Client: The target is a response regulator receiver protein: MAKILLVEDNEMNRDMLSRRLMRRGYEVSIAIDGESGLALVGTEKPDLILMDMSLPILDGWEVTRRLKANPLTQRIPVIALTAHAMSSDRDKAMEAGCDDYDTKPVELPRLLEKIEALLTMSASPSGEV

The starting nanobody, numbered sequentially along its chain, is: QVQLQESGGGSVQAGGSLTLSCAASGYPVSKLSMGWFRQAPGKENEGVAAINAYNGITTYADSVKGRFTISRDNAKDTVYLRMNSLKPEDTAIYYCASYLTDFRTGRPRLYWGQGTQVTVSS

Modelled complex:
Amino acid sequence: MAKILLVEDNEMNRDMLSRRLMRRGYEVSIAIDGESGLALVGTEKPDLILMDMSLPILDGWEVTRRLKANPLTQRIPVIALTAHAMSSDRDKAMEAGCDDYDTKPVELPRLLEKIEALLTMSASPSGEV
Amino acid sequence: QVQLQESGGGSVQAGGSLTLSCAASGYPVSKLSMGWFRQAPGKENEGVAAINAYNGITTYADSVKGRFTISRDNAKDTVYLRMNSLKPEDTAIYYCASYLTDFRTGRPRLYWGQGTQVTVSS
């Protein structure tokens, strides 16, 4: 089953979303800030990353740029989670190298469609199994 | 509506090379994330290579790294898969796929070509 890394600093958002994803059969790892998110990508080797862009200190845009600049992690799909569906946030997500975006509060059916589509397009980023 | 047309498949001896093309219509290739997939007889569909819409970052399956190269020509709305050092296990039907998020609805759209056969004989 696919492994998802959720990077989110808000406890309520983390708990709610991770539980809903786990109920759908995903394995979910959680990072509460950008630095721990970067570290966990290496150890957890997720198939997809849900990245809150409003992270304190090291924001999700910068984390994504670093992931996409690193050949070992660049192929992992990243979905940006943004507070607003403004065209500027979409453009920022795409410029940072995100594979897609969605808005908060999360509409789970739409997010699941994006997760499955991106996992289909992925060239097997965790292919160790 | 995006339409994808693959070409360039055929038969080749092991160690040989082929270049596949995927012509897109209905949307600019510069705004599409594109990928190549393959399915060998009796096997599951496997992602081979992909290129991101805006930043052009390419990704590859471990089985093809160093041998295959994905590229795009935005002026011709075409994505290529250059396959070198071909092996019999590369024999498969190769499919081009594109991914687009409809910015009005936020819903994903995934488009597939019809496939092109690649056969690598020993």
């Amino acid at each position: 089953m696919a492994k998802i890394l959720l990077v989110e600093d808000n406890e309520m958002n983390r708990d709610m979303l991770s539980r809903r994803l786990m109920r759908r059969g995903y394995e979910v790892s959680i990072a509460i800030d950008g630095e721990s998110g970067l570290a966990l990508v290496g150890t957890e080797k997720p198939d997809l990353i849900l990245m809150d862009m409003s992270l304190p200190i090291l924001d999700g845009w910068e984390v994504t740029r670093r992931l996409k600049a690193n050949p070992l992690t660049q192929r992992i799909p990243v979905i940006a989670l943004t507070a607003h569906a403004m065209s500027s946030d979409r453009d920022k997500a795409m410029e940072a190298g995100c594979d897609d975006y969605d808005t908060k509060p999360v509409e789970l059916p739409r997010l699941l469609e994006k997760i499955e589509a991106l996992l289909t397009m992925s060239a097997s980023p965790s292919g160790e199994v | 509506q995006v339409q994808l047309q693959e070409s360039g498949g055929g038969s080749v001896q092991a160690g040989g090379s082929l270049t596949l093309s995927c012509a897109a219509s209905g949307y600019p290739v510069s705004k599409l994330s594109m990928g190549w997939f393959r399915q060998a007889p009796g096997k599951e569909n496997e992602g081979v290579a992909a290129i991101n819409a805006y930043n052009g970052i390419t990704t590859y399956a471990d089985s093809v790294k160093g041998r295959f190269t994905i590229s795009r020509d935005n002026a011709k709305d075409t994505v290529y898969l250059r396959m070198n050092s071909l092996k019999p296990e590369d024999t498969a039907i190769y499919y081009c796929a594109s991914y687009l998020t409809d910015f009005r609805t936020g819903r994903p759209r995934l488009y597939w070509g019809q496939g092109t056969q690649v056969t690598v004989s020993s």

Consultant: All structures and binding outcomes here are computed predictions, with no affinity measurements behind them.

Client: What does replacing the binder's Ser98 to Leu, in CDR3, do?

Consultant: Predicted binding is reduced. Serine only grazes the target's Met121, and the variant has no reliable pose, so the contacts leave the loss unexplained. The starting design remains the parent sequence.

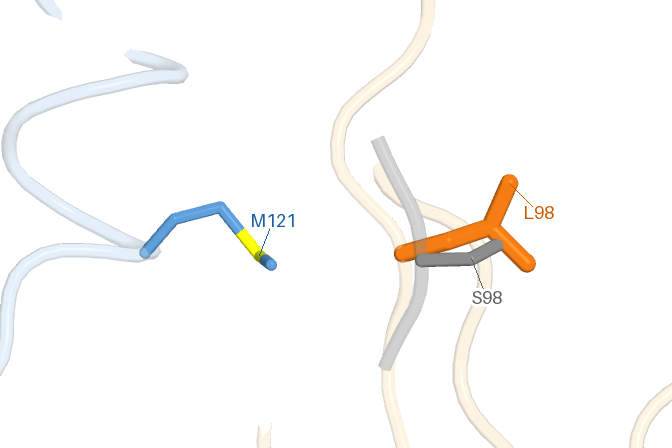
Ser98 to Leu overlaid on the parent's pose near target Met121, with the old side chain gray, the new one orange and target residues blue. Here and below, any dashes link polar atoms that lie close in one sampled model; the discussion ignores those that don't recur across predictions.

Client: How about Thr101 to Phe with Arg107 to Lys, both in CDR3?

Consultant: The pair reduces predicted binding and is dropped. In the parent, Thr101 hydrogen-bonds to target Asp100, and Arg107 forms a salt bridge with target Glu113. Lysine keeps the charge, whereas phenylalanine has no hydroxyl to donate, but without a dependable pose neither can be singled out.

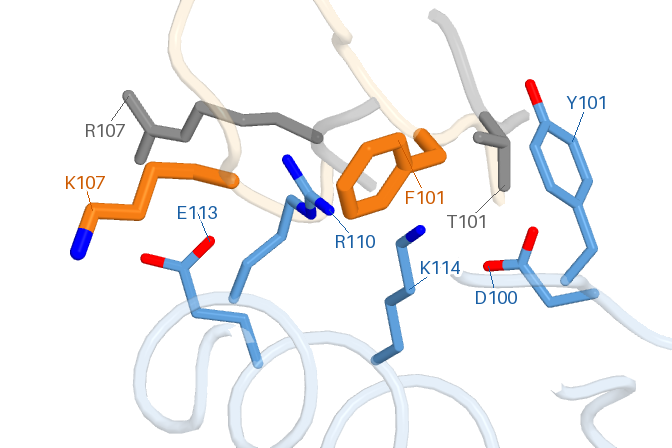
Thr101 to Phe and Arg107 to Lys overlaid near target Asp100 and Glu113.

Client: And Ser33 to Leu in CDR1, with Pro108 to Lys in CDR3?

Consultant: Predicted binding is reduced, so the parent stays. Ser33 brushes target Met121, while Pro108 rests against target Glu113 and Lys114. A lysine might be repelled by Lys114, though the variant's placement is too uncertain to tell.

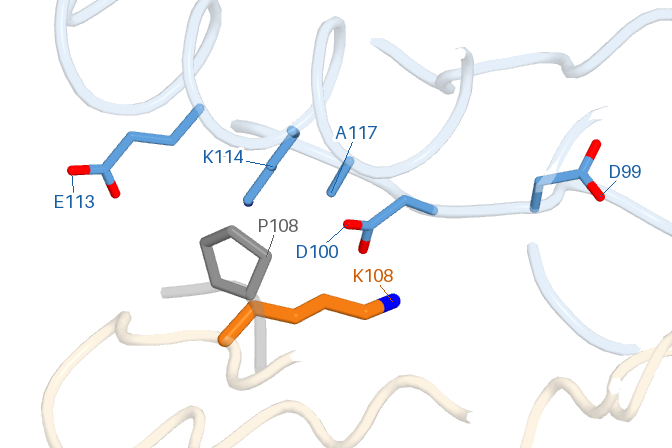
Pro108 to Lys overlaid near target Glu113 and Lys114.

Client: What happens with Leu110 to Thr in CDR3?

Consultant: This reduces predicted binding and is discarded. Leucine lies against the target's helical Thr120 and Met121. No firm pose emerges for the smaller, more polar threonine, which probably covers that patch less well.

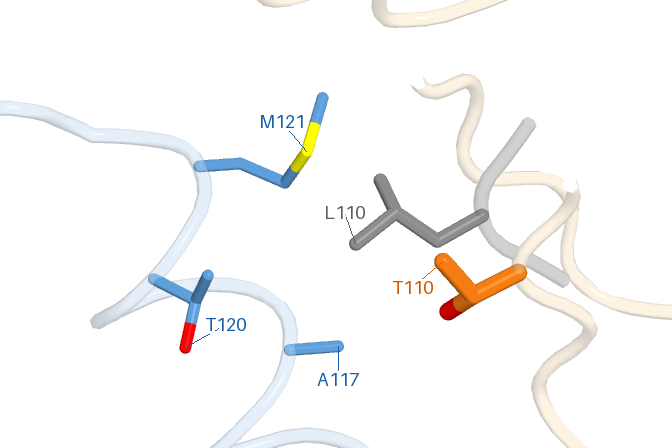
Leu110 to Thr beside target Ala117, Thr120 and Met121.

Client: Suppose we combine Asn52 to Arg in CDR2 with Leu110 to Ile?

Consultant: Predicted binding is greatly improved, making this the parent sequence. Asn52 hardly meets the target, but arginine reaches a salt bridge with its Asp99, hydrogen-bonds to its Gln74 backbone and leans on Gly97 and Lys68, despite the latter's like charge. Ile110 keeps target Thr120 and Met121 and adds Ala117. The binder's Gly106 loses a backbone hydrogen bond to target Lys114. Either replacement, or both, could drive the gain.

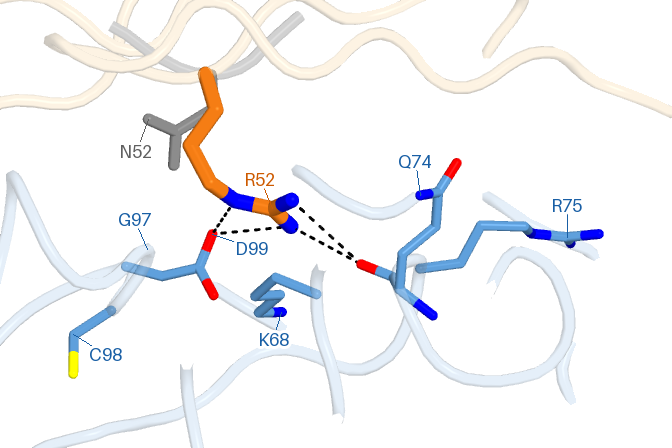
Asn52 to Arg among target Lys68, Gln74, Gly97 and Asp99.

Client: What about Tyr54 to Phe in CDR2, plus Tyr99 to Phe, Gly106 to Leu and Arg107 to Gly in CDR3?

Consultant: Predicted binding is sharply reduced, and none is kept. Gly106 makes little contact, but the other replacements remove the tyrosine hydroxyls that bond to target Asp91 and Asp100, and the charge that pairs with target Glu113. Those losses plausibly add up, though no trustworthy pose shows it.

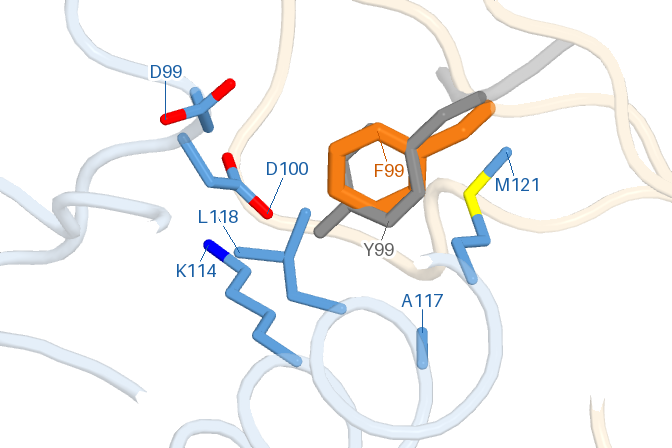
Tyr99 to Phe near target Asp100, Ala117, Leu118 and Met121.

Client: How does Ile57 to Tyr, in CDR2, fare?

Consultant: It reduces predicted binding, leaving the parent in place. Isoleucine touches target Lys68, while tyrosine touches Gln74 instead. Elsewhere, the binder's Phe103 meets target Ser87 and Gly106 regains its backbone bond, so the contacts offer no clear explanation.

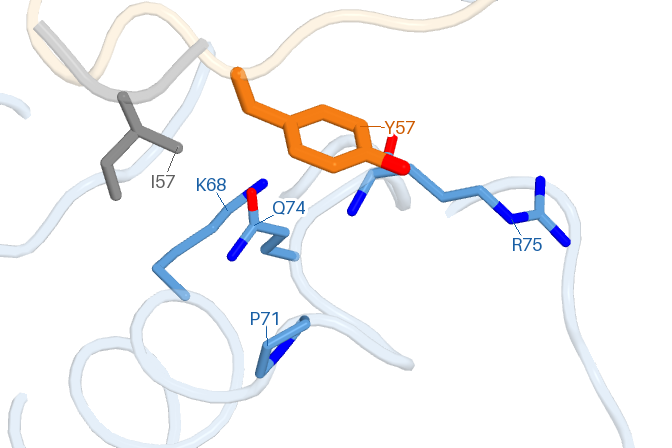
Ile57 to Tyr near target Lys68 and Gln74.

Client: And Ile110 to Asp?

Consultant: Predicted binding is greatly reduced, so isoleucine stays. The variant finds no convincing pose. Burying a charge against target Ala117, Thr120 and Met121 is likely costly, and together with the threonine result this suggests a hydrophobic site.

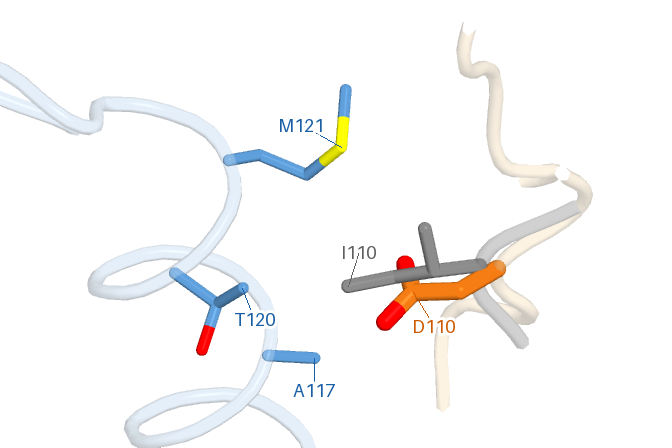
Ile110 to Asp overlaid near target Ala117, Thr120 and Met121.

Client: What comes of Arg52 to Lys, Ala53 to Asn and Tyr54 to Leu in CDR2, with Arg107 to Lys?

Consultant: The set reduces predicted binding and is left behind. Both lysines keep their salt bridges, but Lys52 lacks arginine's packing and its bond to the target's Gln74 backbone. Leu54 still touches target Met94 but cannot hydrogen-bond to Asp91, and position 53 stays peripheral. Preserving charge alone seems insufficient.

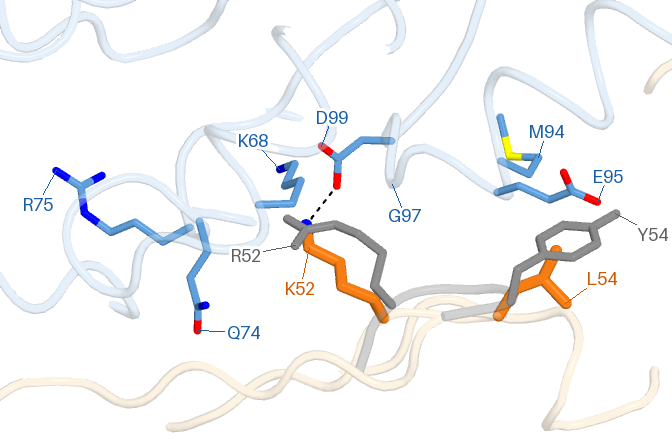
Arg52 to Lys and Tyr54 to Leu near target Gln74, Met94 and Asp99.

Client: What does Ser33 to Leu do by itself?

Consultant: Predicted binding is improved, and this becomes the parent sequence. Leucine settles against target Met121, which serine only skims, apparently extending the hydrophobic contact. The binder's Arg52 also gains packing and a backbone hydrogen bond with target Arg75, while Pro108 leaves target Ala117. The earlier loss may therefore reflect Pro108 to Lys, although the parent differs too.

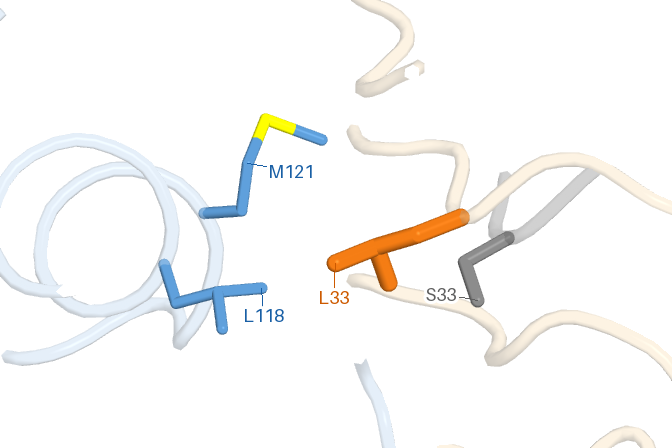
Ser33 to Leu beside target Leu118 and Met121.

Client: How about Leu33 to Asp, with Ala97 to Lys, Arg107 to Ala and Pro108 to Ile in CDR3?

Consultant: Predicted binding is heavily reduced, and the parent stands. Charges replace nonpolar side chains facing target Met121, Ala107 cannot pair with target Glu113, and the proline against target Lys114 goes. With no reliable pose, their shares of the loss are unknown.

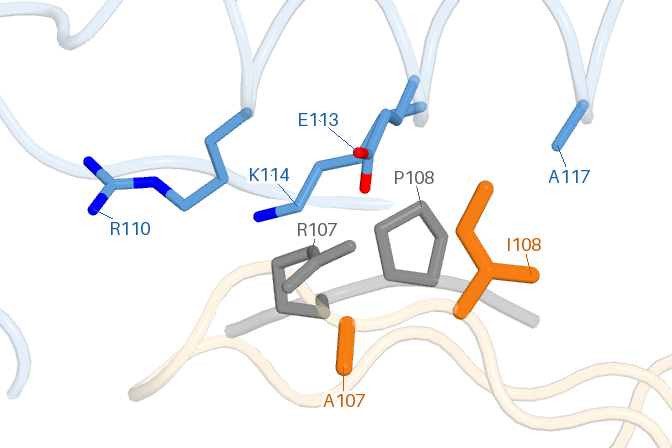
Pro108 to Ile and Arg107 to Ala near target Glu113 and Lys114.

Client: And Asn55 to Gly in CDR2, with Arg104 to Ser, Gly106 to Leu and Pro108 to Ala in CDR3?

Consultant: Together they improve predicted binding and enter the parent sequence. Leu106 keeps glycine's backbone bond to target Lys114 and adds packing against target Tyr101 and Arg110. Ala108 holds Lys114 but releases Glu113, while Gly55 and Ser104 make no lasting contact. The binder's Tyr54 shifts from target Met94 to Lys68, Ala96 and Gly97, and its Lys65 no longer crowds the like-charged target Arg75. Leucine's added surface may help, but this round cannot isolate it.

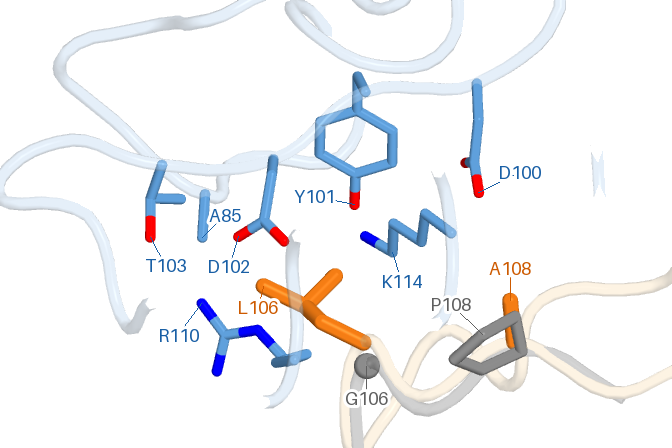
Gly106 to Leu and Pro108 to Ala near target Tyr101, Arg110 and Lys114.

Client: What about Arg52 to Trp and Thr59 to Val in CDR2, with Tyr99 to Phe and Thr101 to Phe?

Consultant: Predicted binding is greatly reduced, so all are dropped. No credible pose remains. The replacements remove the salt bridge to target Asp99 and the hydroxyls serving target Asp100, and alter the threonine resting on target Arg75. Leaving those aspartates without partners is a plausible cause.

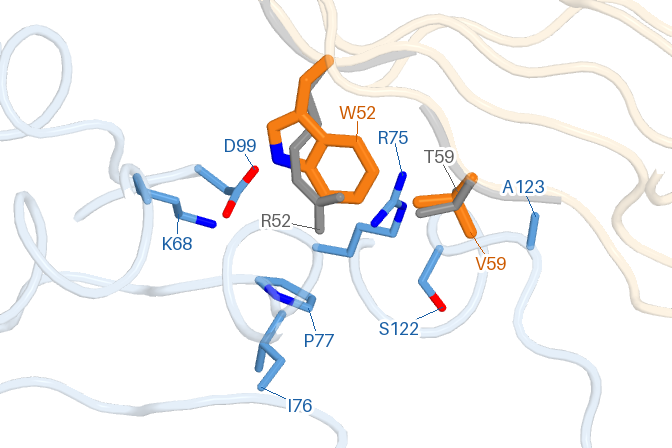
Arg52 to Trp and Thr59 to Val overlaid near target Arg75 and Asp99.

Client: What follows from Ala97 to Val?

Consultant: Predicted binding is reduced, and alanine stays. Valine still touches target Met121, but the binder's Ile110 loses Thr120 and Met121, and its Thr101 stops packing against target Asp100. The extra bulk may push these neighbors away.

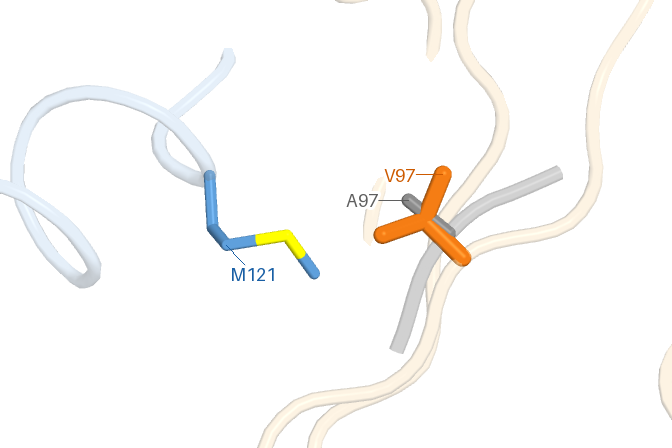
Ala97 to Val beside target Met121.

Client: And Ala53 to Pro?

Consultant: Predicted binding is essentially unchanged, so the parent is retained. Neither side chain makes steady contact with the target, which may explain the tolerance.

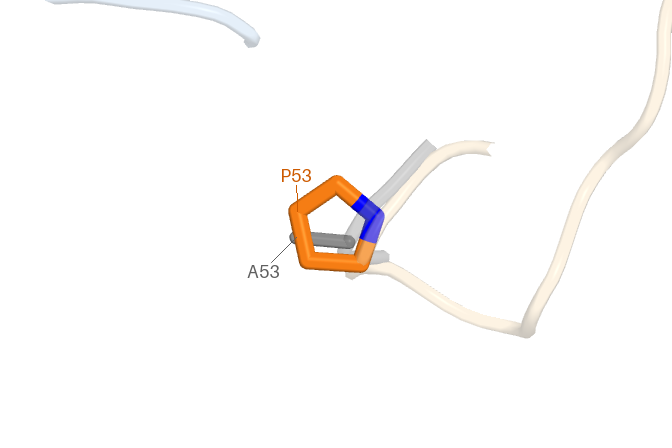
Ala53 to Pro, with no target residue close enough to draw.

Client: How does Tyr54 to Trp turn out?

Consultant: It leaves predicted binding about the same and is not adopted. Both rings lie against target Lys68, Ala96 and Gly97, and tryptophan trades packing on Glu95 for a hydrogen bond to its backbone. The binder's Arg52 and Asp62 also gain contacts, with target Ile76 and Pro125 respectively, without evident benefit.

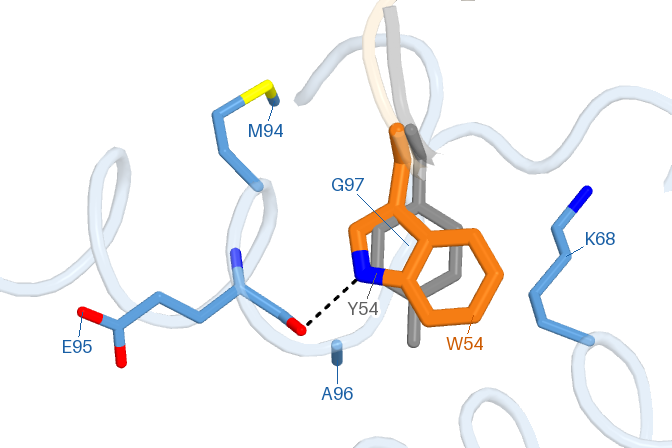
Tyr54 to Trp near target Lys68, Glu95, Ala96 and Gly97.

Client: Which design is best overall?

Consultant: The parent sequence from round twelve, with a confidently modelled interface and predicted binding greatly improved over the start: QVQLQESGGGSVQAGGSLTLSCAASGYPVSKLLMGWFRQAPGKENEGVAAIRAYGGITTYADSVKGRFTISRDNAKDTVYLRMNSLKPEDTAIYYCASYLTDFSTLRARIYWGQGTQVTVSS

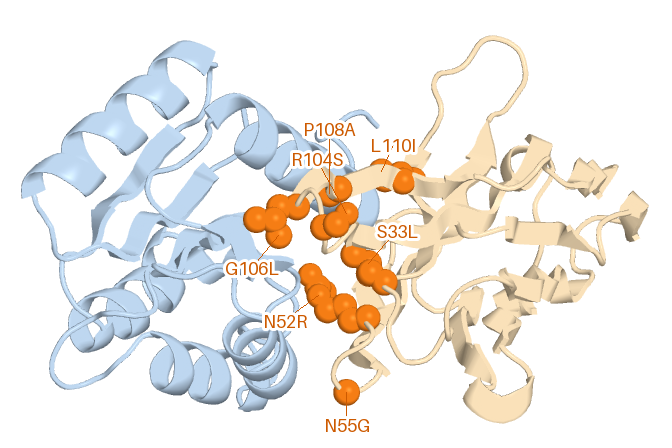
The final complex, target pale blue and binder pale orange, with side chains that differ from the start as orange spheres.

Client: What does this target want from a binder?

Consultant: The predictions favor hydrophobic cover around the target's Met121, supplied by the binder's Leu33, framework Phe37, Ile110 and a small Ala97. They favor partners for the target's acids: Arg52 for Asp99, the hydroxyls of Tyr99 and Thr101 for Asp100, and Arg107 for Glu113. The binder's Leu106 adds packing, and position 54 accepts tyrosine or tryptophan. Much of this rests on grouped replacements, so individual contributions are uncertain. The predictions argue against polar or charged side chains facing Met121, extra bulk at binder positions 57, 97 and 98, and stripping away the groups that bond to the target's acids.